Interviewer: The target is a cytosolic fatty-acid binding protein domain-containing protein from Euteleosteomorpha: MERKIPDFAGTWKMKSSENFEELLKALETLSIRTFTSVRTTHWETDSKISCEQTLQKGEGPKTAWTREITNDGELILTMSADDVVCTRVYVRE

The starting nanobody, numbered sequentially like the target, is: QVQLVESGGGLVQPGRSLRLSCAASGYTIEIVSNAWYRQAPGKQRELVASINLAGLAQYADSVKGRFTISRDNGKNTVYLQMNSLKPEDTAVYYCNVDDDEYWGQGTQVTVSS

The predicted pose of the binder on its target:
Amino acid sequence: MERKIPDFAGTWKMKSSENFEELLKALETLSIRTFTSVRTTHWETDSKISCEQTLQKGEGPKTAWTREITNDGELILTMSADDVVCTRVYVRE
Amino acid sequence: QVQLVESGGGLVQPGRSLRLSCAASGYTIEIVSNAWYRQAPGKQRELVASINLAGLAQYADSVKGRFTISRDNGKNTVYLQMNSLKPEDTAVYYCNVDDDEYWGQGTQVTVSS
């Protein structure tokens, strides 16, 4: 198969969203909103990129996200705060 | 083609407020991190505020409590509400999308008596 570099540009429309309200609740428990953070980005597969954001100072959940374009052309976005994971699926318009 | 257009800058007196807007086209902003940077004459560009995909916002110490980053995913637009402006906030403000990949041309904010 030909290797593809994902193209996240363009217009995406949300098809589904799971656990977003729980993610928002996890983020509302943050006690400090202003501090330095470090982001680490890596490719998990040819079509999936992940990023983690770790706080250098203060208290708050570890956040992470992944973006993946499936063979069917859908975008799967995962977002996490500690152990709470939200999954959203998008289609191109 | 991805395009970011900042607006809302201007000349204001100290203590006043401005709201900056960054309208995006060619990219859906809710699937990436968004940020505002600023650069004053003779200084390096600095991060002012960022908001990640999950909605977590972070701020530079110099603007904490005065500035608020937000976004309206339905309008594909990122905002920076700037309250209690100080002369030290004078700079060109840049919108950034996707971790330094896409940048607007900037909007000037001048805070002076």

Designer: Every structure and outcome here is a computed prediction, and none comes from an experiment.

Interviewer: The first step puts serine in place of Thr28 and leucine in place of Ile31, in the binder's CDR1. What happens?

Designer: The modelled interaction gets far weaker. In the starting design, our reference, Thr28 hydrogen-bonds to the target's Gly10 and Trp12, while Ile31 rests against its Leu75 and Tyr90. Both substitutions remove branching near the backbone, which may matter, but the variant has no reliable placement to examine.

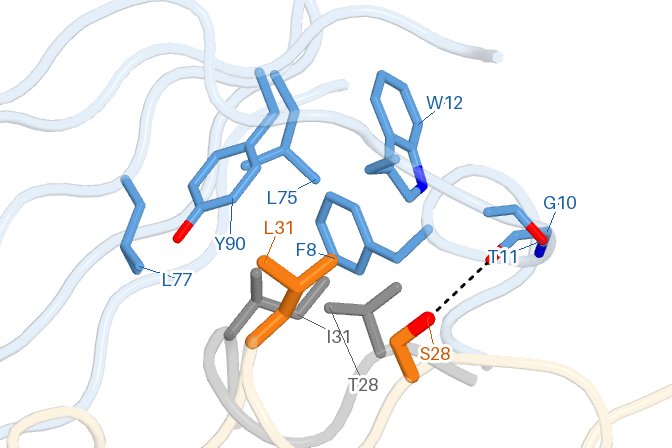
Serine at 28 and leucine at 31 near the target's Trp12 and Tyr90, with old side chains gray, new ones orange and target residues blue. Here and below, any dashes link polar atoms that lie close in one sampled model; the text counts only contacts that most of the models share.

Interviewer: What about glutamate in place of Tyr27, with methionine in place of Ile31?

Designer: That comes out far behind in the prediction, with no trustworthy pose. The binder's Tyr27 lies against the target's Phe8 and Ala9 and hydrogen-bonds to its Arg67. A charge may suit that nonpolar patch poorly, though methionine could also be responsible.

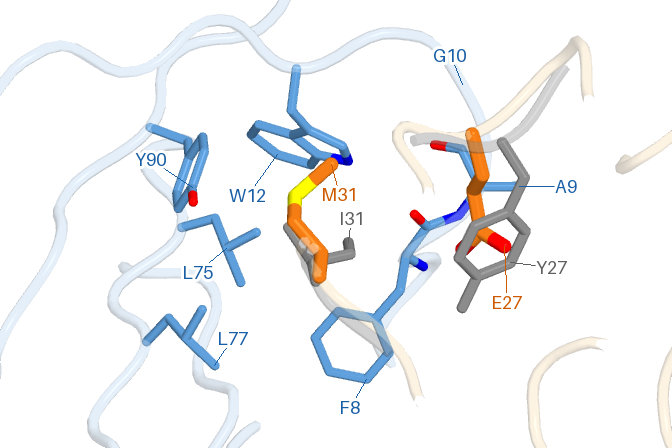
Glutamate at 27 and methionine at 31, overlaid on the earlier pose, near the target's Phe8 and Leu75.

Interviewer: And tyrosine in place of Ile31, with asparagine in place of Ala54 in CDR2?

Designer: The pair is predicted to be very harmful, leaving the placement uncertain. Ala54 only grazes target residues such as Leu23 and Met79. Both replacements bring bulk and polarity to greasy surroundings, so either might fit badly.

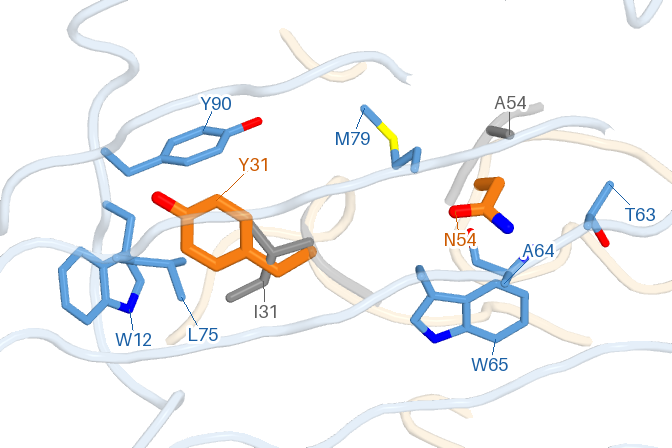
Tyrosine at 31 and asparagine at 54, overlaid on the earlier pose, near the target's Leu75 and Met79.

Interviewer: Next, aspartate in place of Tyr27 and threonine in place of Ser33?

Designer: The prediction puts this far behind, without a dependable pose. Ser33 hydrogen-bonds to the target's Arg39, which threonine could do in principle. That makes the lost ring at 27 my suspect, although nothing separates the two.

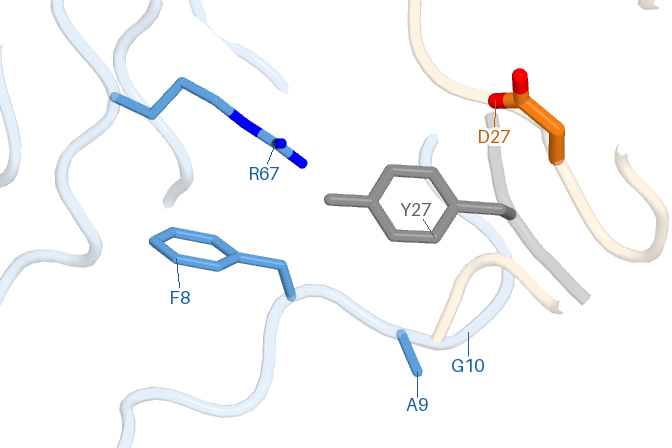
Aspartate at 27 beside the target's Phe8, Ala9 and Arg67.

Interviewer: How does leucine in place of Tyr27 fare, with glutamate in place of Thr28?

Designer: The modelled interaction gets weaker. Leucine merely brushes the target's Phe8 and Ala9. Glutamate lies against its Thr11 and Trp12 but loses threonine's hydrogen bonds. A new salt bridge from the binder's Asp100 to the target's Arg39 apparently cannot compensate.

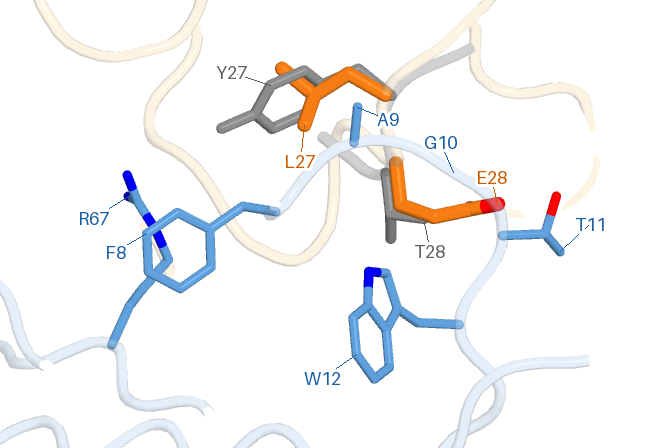
Leucine at 27 and glutamate at 28 along the target's Phe8 to Trp12.

Interviewer: Suppose phenylalanine goes in place of Tyr27, and lysine in place of Ser33?

Designer: Together they are predicted to be harmless, with no gain, so the reference stays. Phenylalanine still covers the target's Phe8 and Ala9, suggesting the ring matters more than the hydroxyl. Lysine trades a hydrogen bond for a like charge near the target's Arg39, at no evident net cost.

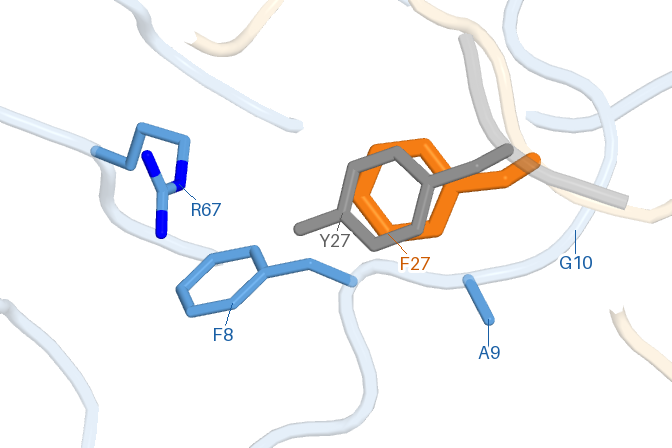
Phenylalanine at 27 with the target's Phe8, Ala9 and Arg67.

Interviewer: What of histidine in place of Gly26, with glutamate in place of Thr28?

Designer: This step comes out behind in the prediction. Both positions keep their backbone pairing with the target's Gly10, and glutamate still engages its Trp12. Threonine's additional hydrogen bond to Gly10 disappears, which may contribute, as might losing glycine's flexibility.

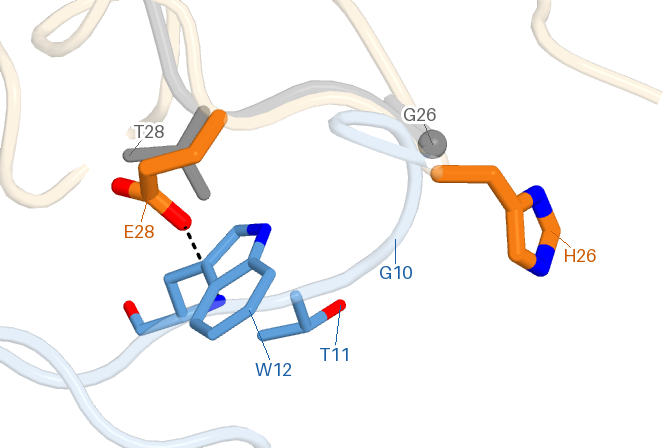
Histidine at 26 and glutamate at 28 beside the target's Gly10 and Trp12.

Interviewer: And proline in place of Leu53, in CDR2?

Designer: It is predicted to be helpful, and this design becomes the reference. Proline sits against the same target residues as leucine: Trp65, Leu77 and Met79. The contacts don't explain the gain; perhaps proline's restricted backbone steadies the loop.

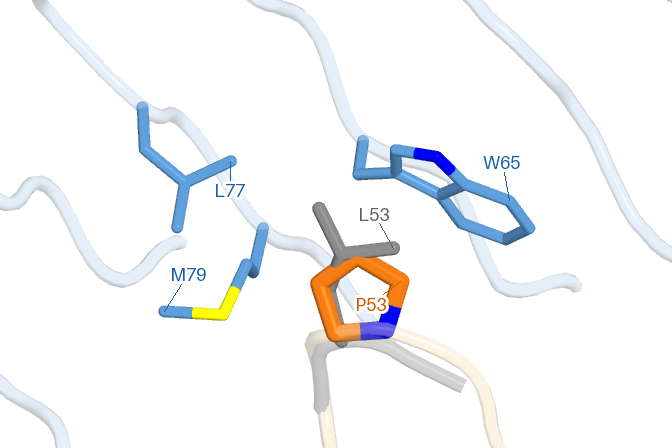
Proline at 53 with the target's Trp65, Leu77 and Met79.

Interviewer: With Pro53 carried forward, what does leucine in place of Gln58 do?

Designer: The modelled interaction stays about level, and we keep glutamine. This CDR2 position loses its hydrogen bond to the target's Ser37 and only skims nearby residues. The binder's Tyr27 regains a hydrogen bond to the target's Arg67, possibly offsetting that.

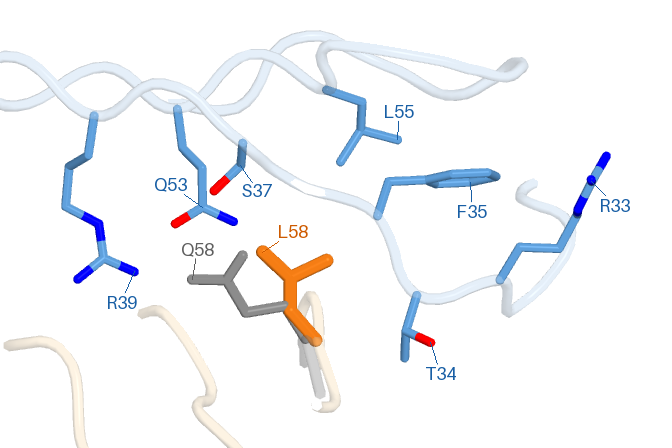
Leucine at 58 near the target's Phe35, Ser37 and Gln53.

Interviewer: How about phenylalanine in place of Ile31?

Designer: That is predicted to be harmful. The ring adds the target's Trp12, Arg67 and Leu77 to isoleucine's partners. However, the binder's Tyr27 leaves the target's Phe8, and Thr28 loses hydrogen bonds to the target backbone. The extra bulk seems to dislodge its neighbours.

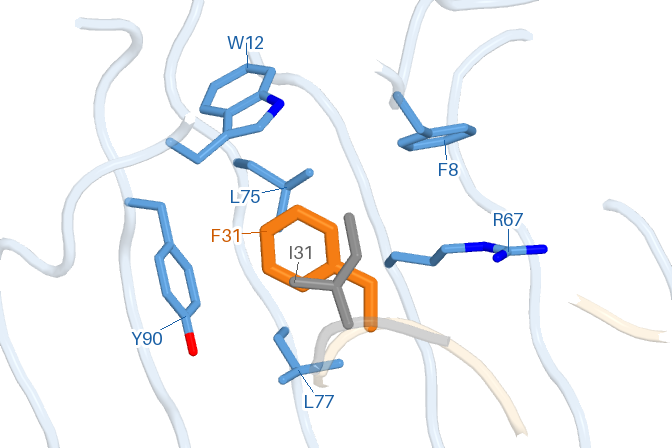
Phenylalanine at 31 among the target's Trp12, Leu75, Leu77 and Tyr90.

Interviewer: What follows from isoleucine in place of Glu30, in CDR1?

Designer: The modelled interaction weakens. Glutamate forms a salt bridge with the target's Arg88 and a hydrogen bond with its Tyr90. Isoleucine still touches Tyr90 but can make neither bond, so the carboxylate appears valuable.

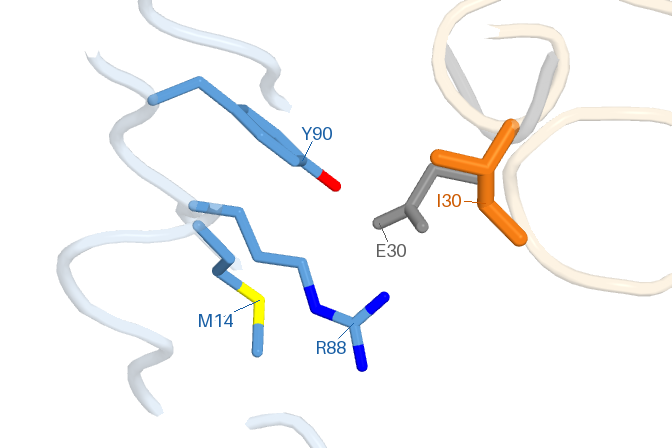
Isoleucine at 30 beside the target's Arg88 and Tyr90.

Interviewer: And phenylalanine in place of Gln58?

Designer: It comes out roughly even in the prediction, so the reference stands. The ring leans on the target's Ser37, Gln53 and Leu55, perhaps making up for glutamine's lost hydrogen bond. The binder's Asn52 also loses a hydrogen bond, while its Tyr27 gains one.

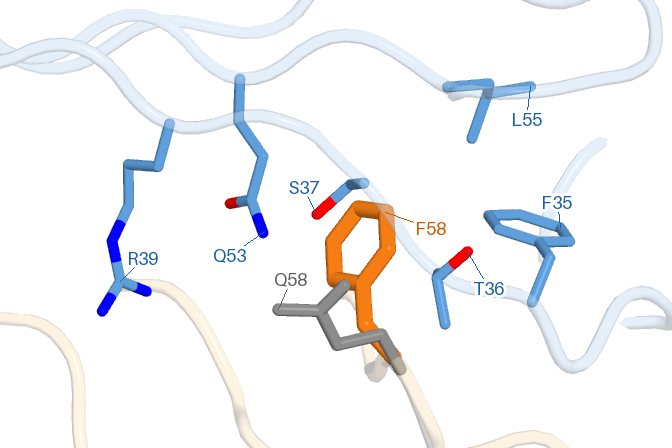
Phenylalanine at 58 with the target's Ser37, Gln53 and Leu55.

Interviewer: What about tyrosine in place of Ile31, with asparagine in place of Asp99 in CDR3?

Designer: They fall behind in the prediction. Tyrosine hydrogen-bonds to the target's Phe8 backbone and Trp12, but gives up its Tyr90. Asparagine replaces a salt bridge to the target's Arg39 with hydrogen bonds to that residue and Thr41. Either the bulk or the lost charge could be responsible.

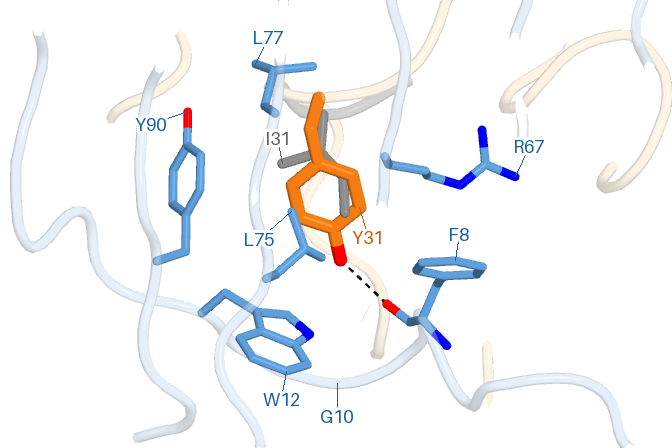
Tyrosine at 31 among the target's Phe8, Trp12 and Leu75.

Interviewer: Now valine in place of Ile31, and serine in place of Asn52 in CDR2?

Designer: These are predicted to be harmless but no better, and aren't kept. Valine, branched like isoleucine, holds the target's Leu75 and Tyr90 and also meets its Leu77. Serine stays against the target's Trp65 without asparagine's hydrogen bond to Thr63, so that bond looks dispensable here.

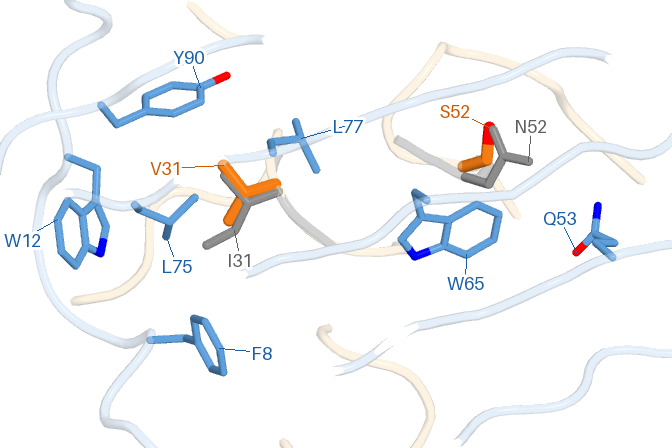
Valine at 31 and serine at 52 near the target's Leu75, Tyr90 and Trp65.

Interviewer: And arginine in place of Ser33, with leucine in place of Pro53?

Designer: The modelled interaction hardly changes, so the reference remains. Arginine lies against the target's Arg39 despite their like charges, and leucine keeps proline's partners. The binder's Glu30 loses its salt bridge, among other losses, so the contacts don't explain the even result.

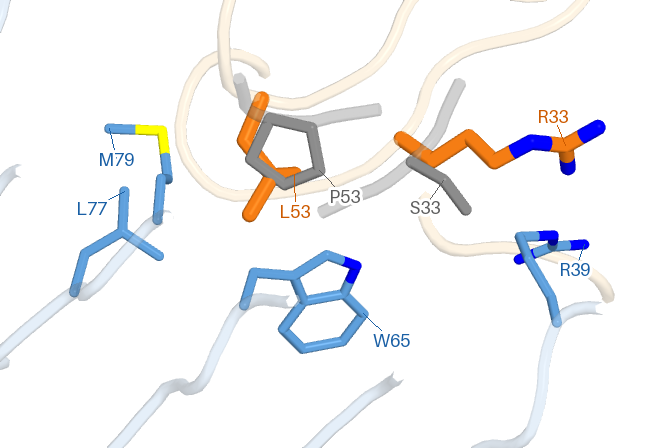
Arginine at 33 and leucine at 53 with the target's Arg39 and Trp65.

Interviewer: How do isoleucine in place of Asn52 and arginine in place of Ala54 fare?

Designer: They are predicted to be severely harmful, and no credible pose emerges. Isoleucine cannot make asparagine's hydrogen bond, but serine managed without it. I suspect the long, charged arginine near the target's Leu23 and Met79, though it isn't tried alone.

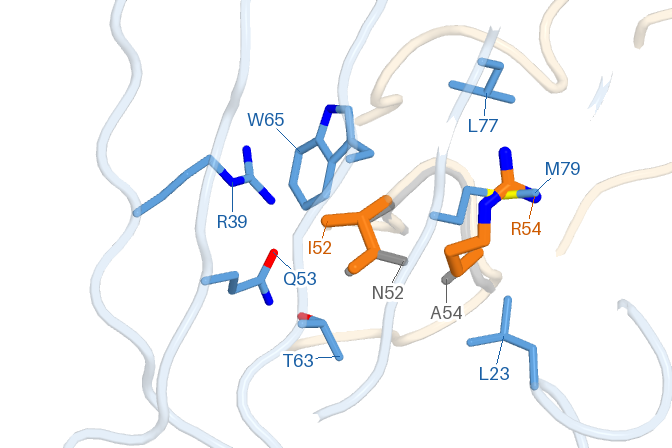
Isoleucine at 52 and arginine at 54, overlaid on the earlier pose, near the target's Thr63, Trp65 and Met79.

Interviewer: What about aspartate in place of Ser33, with leucine in place of Pro53?

Designer: This comes out behind in the prediction. Aspartate forms a salt bridge with the target's Arg39, but the binder's Glu30 loses its own, and Asn52 leaves the target's Thr63 and Trp65. Leucine keeps proline's contacts, yet the earlier step suggests that this reversal carries a cost.

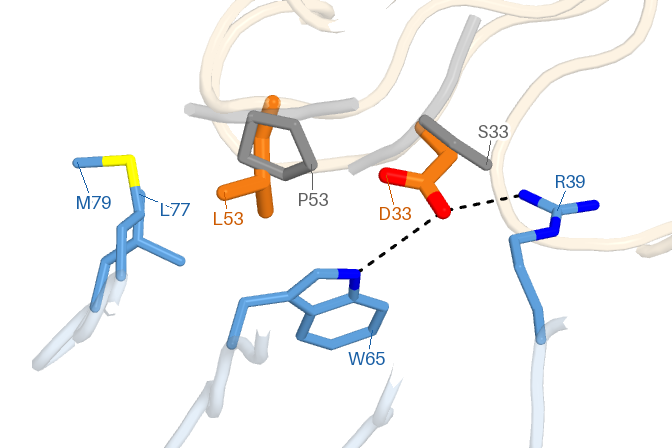
Aspartate at 33 and leucine at 53 with the target's Arg39 and Trp65.

Interviewer: And leucine in place of Tyr27, alone?

Designer: The modelled interaction gets weaker. Leucine keeps the target's Ala9 but loses its Phe8. Being nonpolar seems insufficient here; a flat aromatic ring probably spans the patch better.

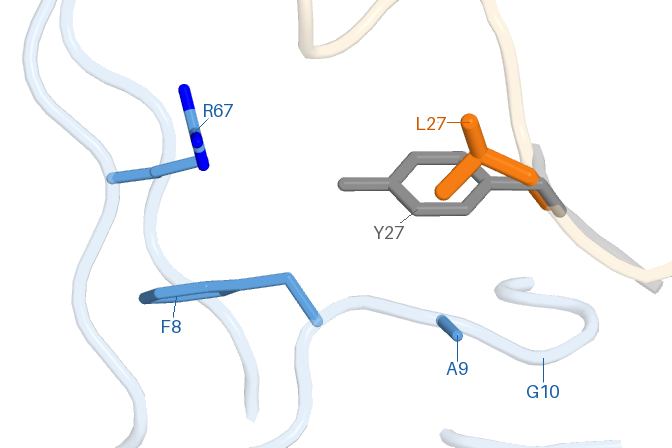
Leucine at 27 near the target's Phe8 and Ala9.

Interviewer: What happens with proline in place of Ser33 and glutamate in place of Gln58?

Designer: The pair comes out ahead in the prediction and becomes the reference. Proline exchanges serine's hydrogen bond for close contact with the target's Arg39 and Trp65. Glutamate keeps the bond to the target's Ser37, adds a salt bridge with its Arg33, and hydrogen-bonds to its Gln53 and the backbone of Thr36 and Ser37. That network is a plausible cause, but neither substitution is isolated.

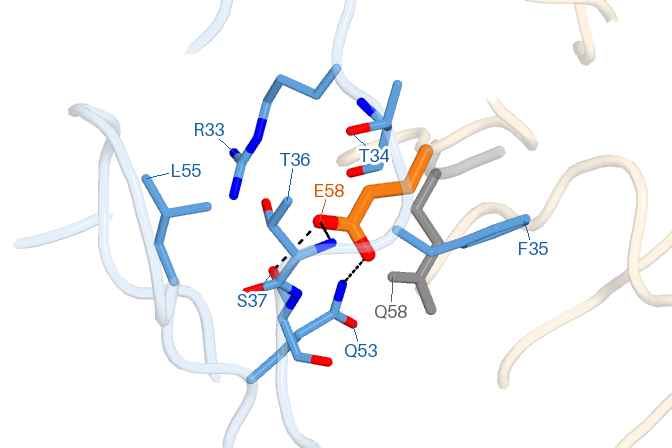
Glutamate at 58 among the target's Arg33, Thr36, Ser37 and Gln53.

Interviewer: Which design is best overall?

Designer: The one carrying Pro33, Pro53 and Glu58, which has a confidently modelled interface and is predicted to be far ahead of the start: QVQLVESGGGLVQPGRSLRLSCAASGYTIEIVPNAWYRQAPGKQRELVASINPAGLAEYADSVKGRFTISRDNGKNTVYLQMNSLKPEDTAVYYCNVDDDEYWGQGTQVTVSS

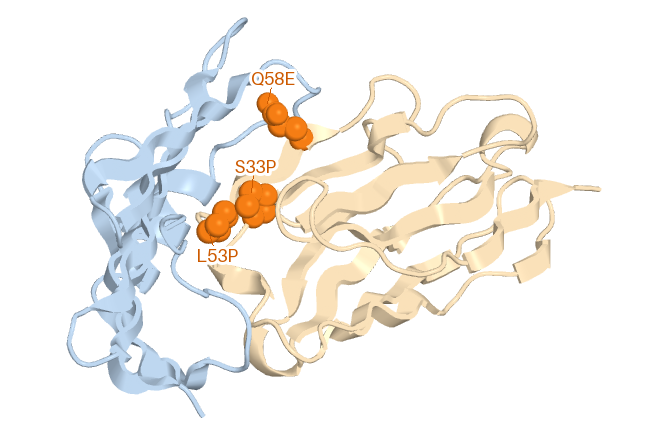
The whole final complex, with the target pale blue, the binder pale orange and side chains that differ from the start as orange spheres.

Interviewer: So what does this target want from a binder?

Designer: In CDR1, the predictions favor an aromatic ring at 27 against the target's Phe8 and Ala9, threonine at 28 bonding to its backbone, and glutamate at 30 facing its Arg88. Position 31 suits isoleucine or valine against the target's Leu75 and Tyr90.

In CDR2, they favor proline at 53 against the target's Trp65, and probably a small residue at 54. Glutamate at 58, reaching the target's Arg33, does well together with proline at 33. Asp99 in CDR3 retains its salt bridge to the target's Arg39.

They disfavor losing the ring at 27 or the carboxylate at 30, and adding bulk at 31. Extra contacts or salt bridges also appear to offer little when they come at the expense of existing ones.